Client: The target is an FCP1 homology domain-containing protein from Eubacteriales: MLEPKEVNLSPMPKTWILDLDGTIVVHDGPYILGHDKFLPGAKEFLDGISEDDMIIFLTARGEWEKEHTLRFLKENHVRYDHIIFGAGQGERVLINDNKPDGLVTAVAVNTTRDKFCQTKFQTDYNLGTRFD

The starting minibinder is: NKNLQRAYALVIMLNYEGYSPKKIIKRAKKAIKKAKKALEDDDDDDSLKKLLEALEHLLKTVKKKEEEGKSVKDLAKAFKEKLDEILKNQ

Modelled complex:
Amino acid sequence: MLEPKEVNLSPMPKTWILDLDGTIVVHDGPYILGHDKFLPGAKEFLDGISEDDMIIFLTARGEWEKEHTLRFLKENHVRYDHIIFGAGQGERVLINDNKPDGLVTAVAVNTTRDKFCQTKFQTDYNLGTRFD
Amino acid sequence: NKNLQRAYALVIMLNYEGYSPKKIIKRAKKAIKKAKKALEDDDDDDSLKKLLEALEHLLKTVKKKEEEGKSVKDLAKAFKEKLDEILKNQ
Repeated sequence: MLEPKEVNLSPMPKTWILDLDGTIVVHDGPYILGHDKFLPGAKEFLDGISEDDMIIFLTARGEWEKEHTLRFLKENHVRYDHIIFGAGQGERVLINDNKPDGLVTAVAVNTTRDKFCQTKFQTDYNLGTRFD
Repeated sequence: NKNLQRAYALVIMLNYEGYSPKKIIKRAKKAIKKAKKALEDDDDDDSLKKLLEALEHLLKTVKKKEEEGKSVKDLAKAFKEKLDEILKNQ
């Protein structure tokens, strides 16, 4: 899915799967800048994620980048439940079944490198709760 | 509104056969705890009081249905209708 202006989500708790380089932080910031730096809007988005939602970082960063990455997240008080290092450089493929009433559960947004996601995620209280 | 959102998530859980009554009870108790905490900050919030009452009634009814070995799916529509009334009056 390209980058839509809006995505309507059900009221169910979400699982956010987020890349780091070029998505949340400046791509290769430690190499280019000597440190990591949030993209404009990224920290605010992370801070606004409901405590009911799970946050998973999935990063191509490797073992030697691990200590620095964890320190950056901790020092900036970023909440997350899991971080997975060593992801490949290719596509990240999400496969998930729809709910019985047709609620779509596999959502993906592709952003431009170093431009934080501009999509507005909104709760639609009727999504997944229609009867008749 | 996070408290109302948690309640609507319970409607989905009640309606889907893949959610056990025990899992629904756990989520309902969390929603009640959060709603009670929010009332400590604003004890005049009538919508939140009505939401808490609806959640507590749901919890009691789900527990009774679990004890009787009965399905909880039939509760989904009535609970959603109650939440929709609360939402309209905010």

How does it sit?

Consultant: The structures and outcomes here are all computed predictions about the interface, not measurements. The binder's first helix lies across target loops, with Tyr8 against the target's Pro11 and Tyr125, and Tyr16 against its Lys99, Pro100 and Asp101. The binder's Arg6, with Lys30 and Lys34 from helix 2, meets the acidic target pair Glu51 and Asp52. Helix 4 covers target Phe131.

Client: In the first round, would Leu4Tyr with Lys80Glu leave the binder binding any differently?

Consultant: Yes, far more weakly, by prediction. Binder Leu4 has no steady contact, but Lys80 hydrogen-bonds to target Asn126 and rests against Thr129 and Phe131. The variant has no reliable pose. The charge reversal may be responsible, though the two substitutions cannot be separated.

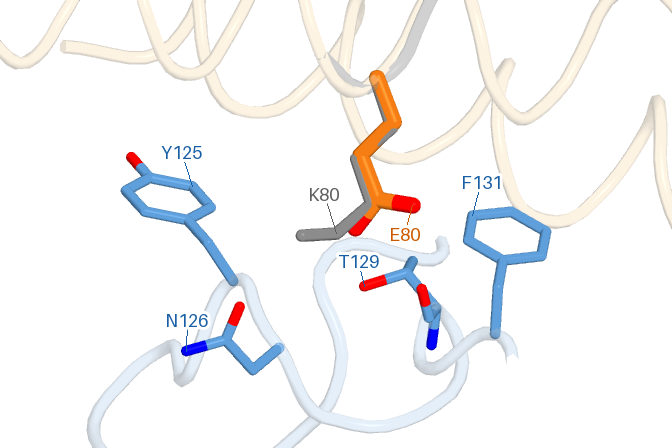
Lys80Glu overlaid on the earlier pose, with the old side chain gray, the new orange, and target Tyr125, Asn126, Thr129 and Phe131 blue. The close-ups each come from a single predicted structure, whose polar contacts are dashed; the discussion ignores those that don't recur across predictions.

Client: Were the binder to carry Lys2Glu, how would it fare?

Consultant: Likely on par with the start, which stays. Lys2, at the beginning of helix 1, has no steady partner. Glutamate reaches target Ser50 but also nears the like-charged Glu51, so gain and cost may cancel.

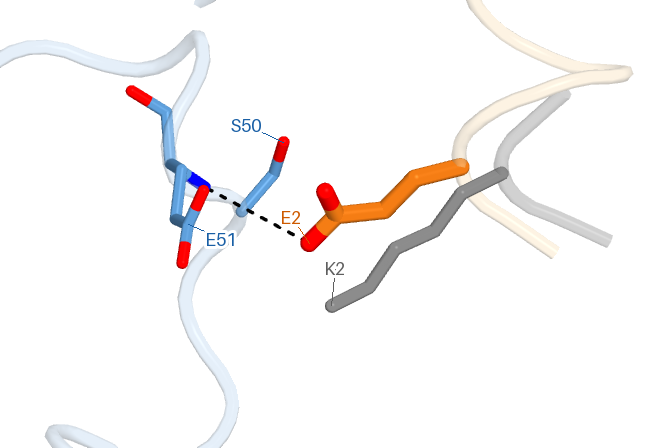
Lys2Glu beside target Ser50 and Glu51.

Client: Would the Ile12Ala variant outcompete the start?

Consultant: Yes, it is predicted to, and it becomes the best design so far. Isoleucine touches target Pro11, Met12, Gly128 and Thr129; alanine keeps only Met12 and Gly128. Some neighboring contacts go too, but binder Asn15 gains a hydrogen bond to the target's Gly128 backbone, and binder Leu4 and Tyr16 reach target Tyr125 and Met12 respectively. A smaller side chain may let helix 1 settle better.

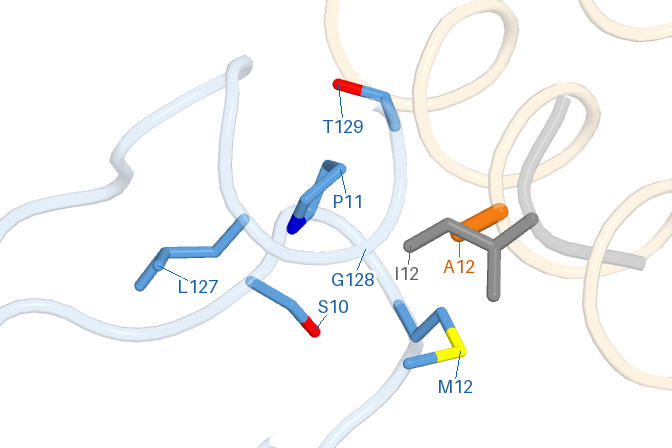
Ile12Ala facing target Pro11, Met12, Gly128 and Thr129.

Client: Would Tyr16Asp help or hurt the interaction?

Consultant: Hurt, badly, in the prediction. Binder Tyr16 nestles among target Met12, Lys99, Pro100, Leu103 and Gly128 and hydrogen-bonds to Asp101. Aspartate yields no dependable placement, probably because it cannot fill that space and brings negative charge toward Asp101.

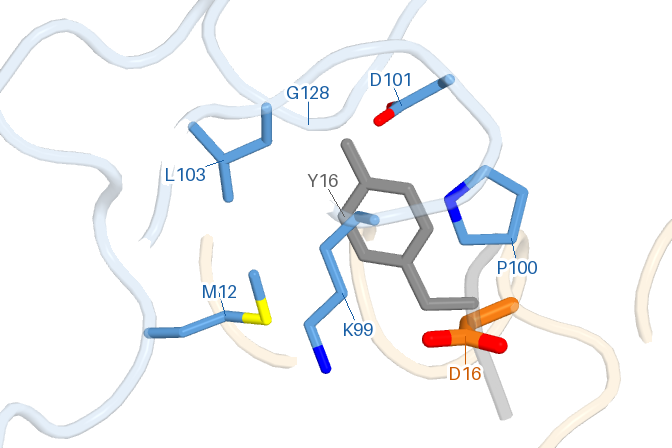
Tyr16Asp among target Met12, Lys99, Pro100, Asp101 and Leu103.

Client: Is Ala12Val an upgrade or a downgrade?

Consultant: A predicted downgrade. Valine regains target Pro11, but binder Tyr16 loses target Met12 and Gly128, and binder Leu4 leaves target Tyr125. This partly restores the isoleucine arrangement, suggesting that a branched side chain props the helix in a poorer position.

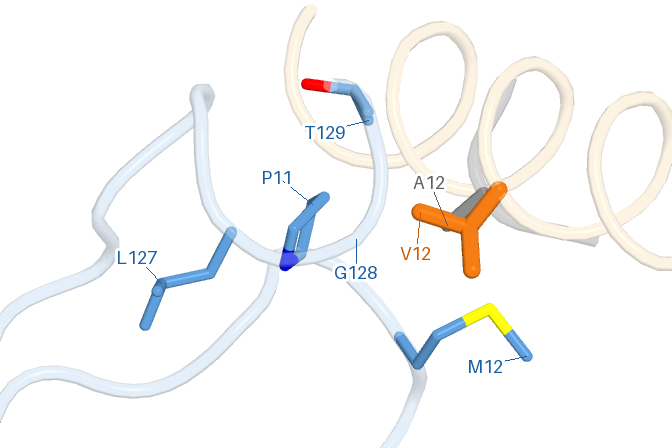
Ala12Val facing target Pro11, Met12 and Gly128.

Client: Would Arg6His make the binder bind any differently?

Consultant: Yes, it is expected to bind more weakly. Binder Arg6 forms salt bridges with both target Glu51 and Asp52, whereas histidine only hydrogen-bonds to Asp52. Shorter and mostly uncharged, it seems a poorer match for this acidic patch.

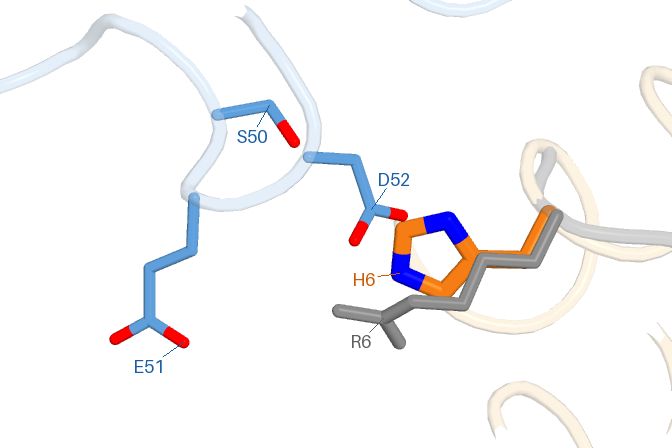
Arg6His beside target Glu51 and Asp52.

Client: How would the binder fare with Lys34Ile?

Consultant: Likely far worse than the best design so far. Binder Lys34 pairs with target Glu51, and with isoleucine no convincing complex is predicted. Trading a salt bridge for a hydrophobic group beside an acid is a plausible cause.

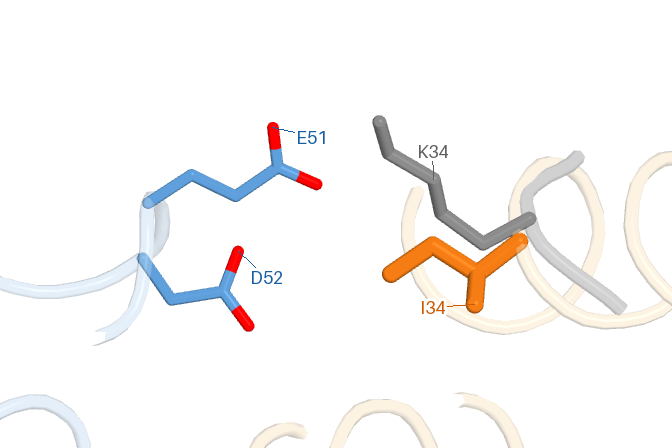
Lys34Ile overlaid on the earlier pose, near target Glu51 and Asp52.

Client: Would Tyr16Phe outcompete the best design so far?

Consultant: No, it is predicted to lose. Phenylalanine keeps the ring but lacks the hydroxyl, the likely donor in the hydrogen bond to target Asp101. Its pose is uncertain, but the ring alone appears insufficient.

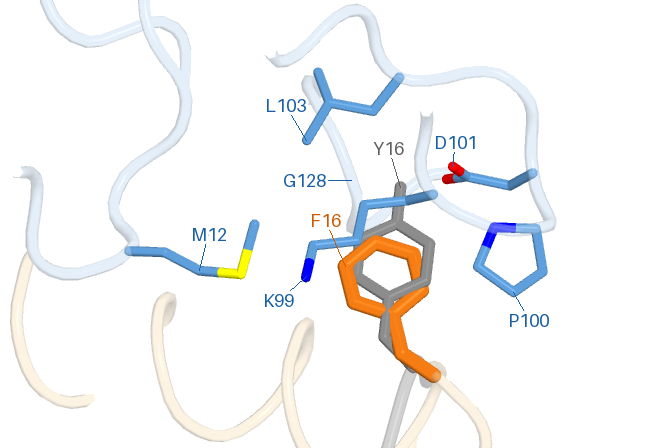
Tyr16Phe among target Lys99, Pro100, Asp101 and Leu103.

Client: Would Leu4Val with Ala9Tyr help or hurt?

Consultant: Hurt, as modelled. Binder Val4 still touches target Tyr125, and Tyr9 lies against target Met12 and Pro13, which alanine only grazes. Binder Gln5 trades packing for a hydrogen bond at target Thr123. These contacts do not explain the loss or single out either substitution.

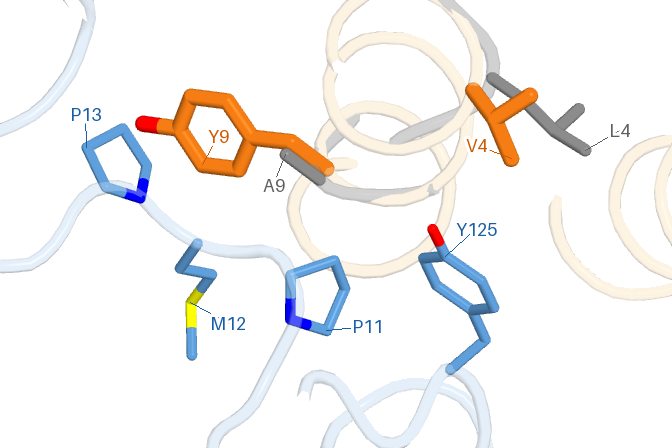
Leu4Val and Ala9Tyr with target Pro11, Met12, Pro13 and Tyr125.

Client: Is Ala12Phe with Lys30Leu an upgrade or a downgrade?

Consultant: A computed downgrade. Phenylalanine reaches further, to target Lys99, Leu103 and Thr129, but binder Asn15 loses its bond to target Gly128. Leucine also gives up the salt bridge from binder Lys30 to target Asp52. Crowding, lost charge or both could be at work.

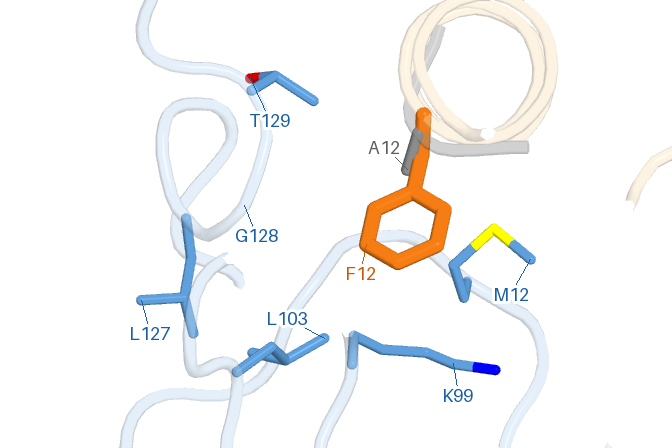
Ala12Phe among target Met12, Lys99, Leu103, Gly128 and Thr129.

Client: Would Lys30Arg change binding?

Consultant: No, essentially no change is predicted, and it is not kept. Either positive side chain bridges from helix 2 to target Asp52, so they appear interchangeable.

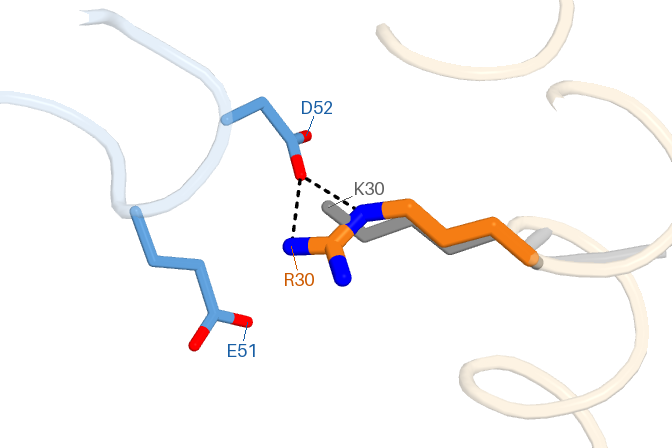
Lys30Arg near target Glu51 and Asp52.

Client: Were the binder to carry Ala76Leu and Lys77Ile, how would it fare?

Consultant: Far better, by prediction, and both join Ala12 in the best design so far. These helix 4 positions touch target Phe131 before and after, but leucine and isoleucine probably give its ring a fuller hydrophobic seat. Binder Asn15 gains a hydrogen bond to the target's Arg130 backbone. Binder Lys2 takes over target Glu51 from Lys34, while binder Lys30 lets go of target Asp52. The credit belongs to the pair.

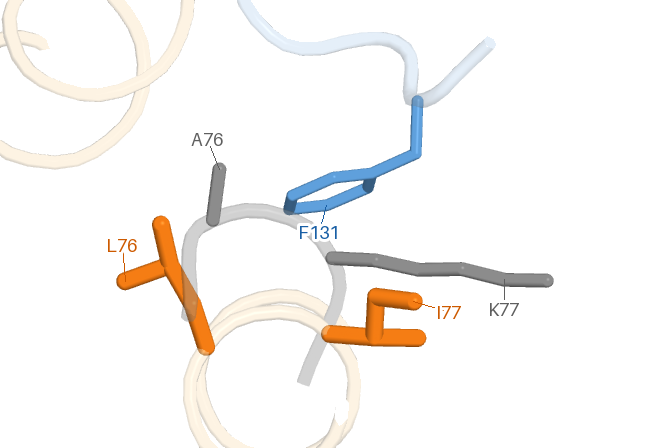
Ala76Leu and Lys77Ile beside target Phe131.

Client: Would Tyr8Arg outcompete that design?

Consultant: No, it is expected to lose heavily. Binder Tyr8 lies against target Pro11 and Tyr125, and the arginine variant finds no trustworthy pose. Those two rings probably suit an aromatic partner better than a flexible, charged one.

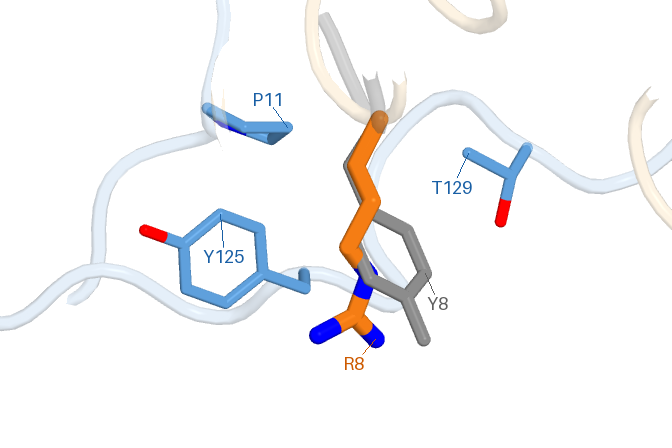
Tyr8Arg with target Pro11, Tyr125 and Thr129.

Client: Would Lys2Met help or hurt?

Consultant: Hurt, greatly, in the model. Binder Lys2 now forms a salt bridge with target Glu51, while methionine merely touches target Ser50. Losing a polar partner for this polar loop may be the cost.

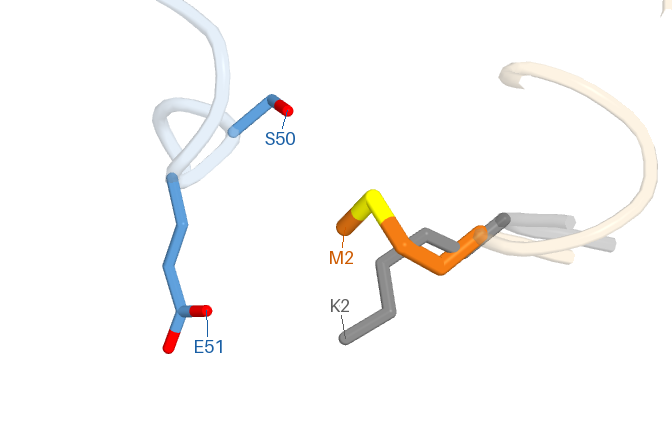
Lys2Met beside target Ser50 and Glu51.

Client: Is Asn1Asp an upgrade or a downgrade?

Consultant: Neither; it is a predicted sideways move and is not kept. The binder's first residue only brushes target Tyr125 either way, so the added charge presumably has little to act on.

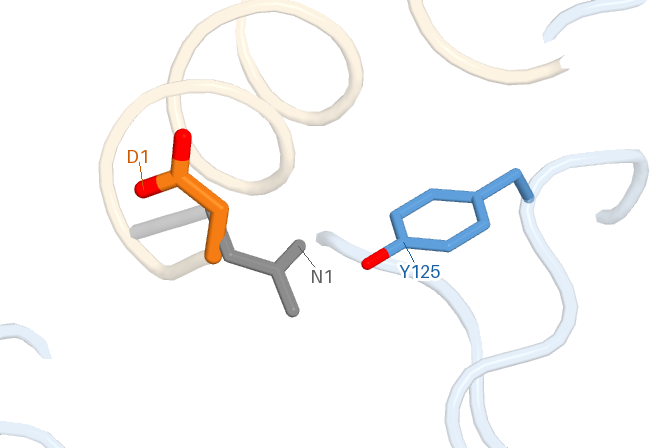
Asn1Asp near target Tyr125.

Client: Would Ala9Lys with Lys34Ala leave binding any different?

Consultant: Yes, it is computed to be much weaker. Binder Lys9 keeps target Pro11, adds Pro13 and bridges to Asp52, the partner that binder position 34 gives up. Meanwhile, binder Lys2 and Arg6 both lose their salt bridges to target Glu51. Moving the charge seems to disrupt the wider network, though neither substitution is isolated.

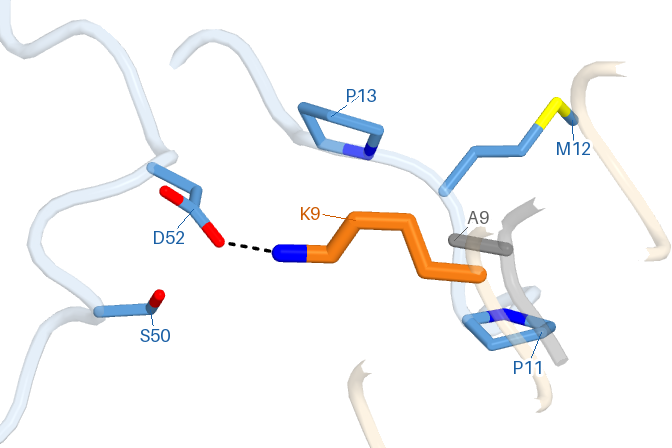
Ala9Lys with target Pro11, Pro13 and Asp52.

Client: How would the binder fare with Leu39Lys and Lys82Gln?

Consultant: Likely on par, so this round's substitutions are not kept. These positions, on helices 2 and 4, make no lasting contact with the modelled target before or after.

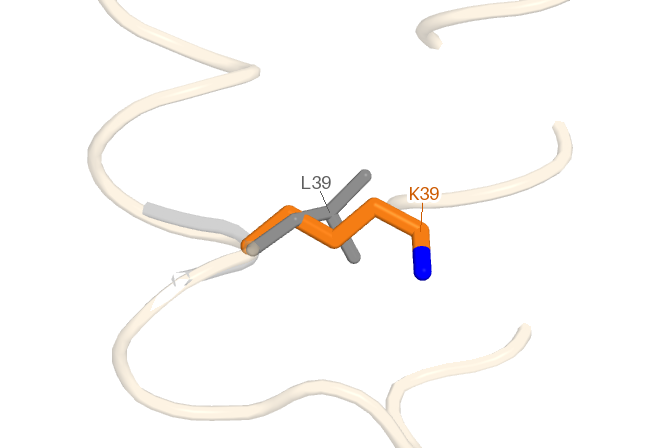
Leu39Lys, with no target residue close enough to draw.

Client: Would Gln5Ser with Ala12Val outcompete the best design so far?

Consultant: No, it is predicted to lose by a wide margin. Binder Gln5 hydrogen-bonds to the target's Pro11 backbone and touches Thr123 and Tyr125; serine keeps only Tyr125. Valine adds target Pro11 and Thr129, and binder Lys2 loses its salt bridge. Valine was already unfavorable alone, and shortening Gln5 may add to the damage.

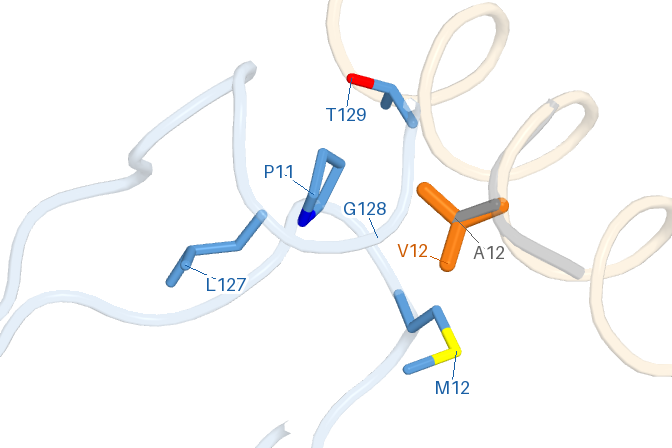
Ala12Val facing target Pro11, Met12, Gly128 and Thr129.

Client: Would Lys2Glu help or hurt on the present design?

Consultant: Help, the prediction says, and it is kept. Binder position 2 loses its salt bridge but now hydrogen-bonds to target Ser50 and the Glu51 backbone, while binder Lys34 regains target Glu51. Those gains apparently outweigh the nearby negative charges of target Glu51 and Asp52. The same substitution was neutral in the earlier round, without these hydrogen bonds, so its value seems to depend on the surrounding design.

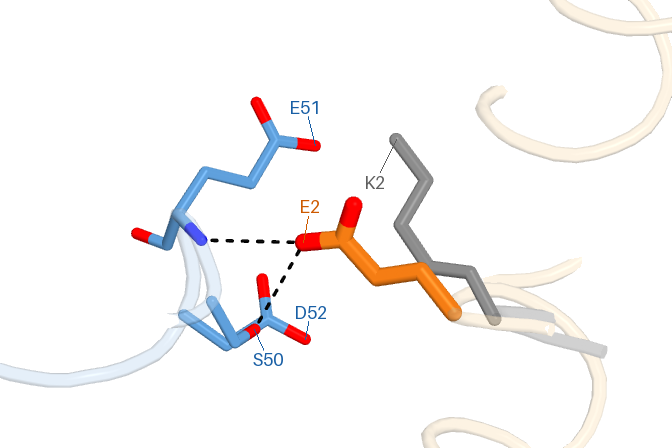
Lys2Glu beside target Ser50, Glu51 and Asp52.

Client: Which design is best overall?

Consultant: The one carrying Lys2Glu, Ile12Ala, Ala76Leu and Lys77Ile. Its interface is confidently modelled, and it is predicted to bind far better than the start: NENLQRAYALVAMLNYEGYSPKKIIKRAKKAIKKAKKALEDDDDDDSLKKLLEALEHLLKTVKKKEEEGKSVKDLLIAFKEKLDEILKNQ

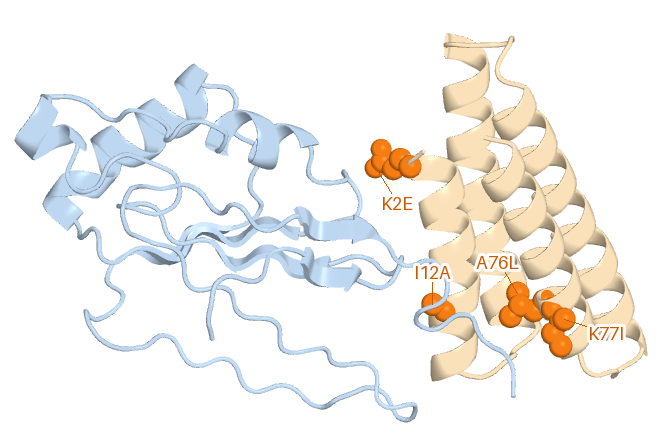
The final complex, with the target pale blue, the binder pale orange and side chains that differ from the start as orange spheres.

Client: What does this target want from a binder?

Consultant: On helix 1, the predictions favor tyrosine at 8, against target Pro11 and Tyr125, and tyrosine at 16, with its hydroxyl available for target Asp101. Between them they favor a small alanine at 12, which seems to let binder Asn15 reach the target backbone. On helix 4, they favor hydrophobic Leu76 and Ile77 together against target Phe131.

The target's Glu51 and Asp52 are best met by the binder's positive Arg6 and Lys34. Position 2 appears to need a polar side chain, with glutamate preferred once the other kept substitutions are in place.

The predictions argue against bulk at 12, replacing either tyrosine, or putting hydrophobic residues at 2 or 34. Enlarging binder Ala9, shortening Gln5 and reversing the charge of Lys80 also look risky, though that evidence comes only from paired substitutions.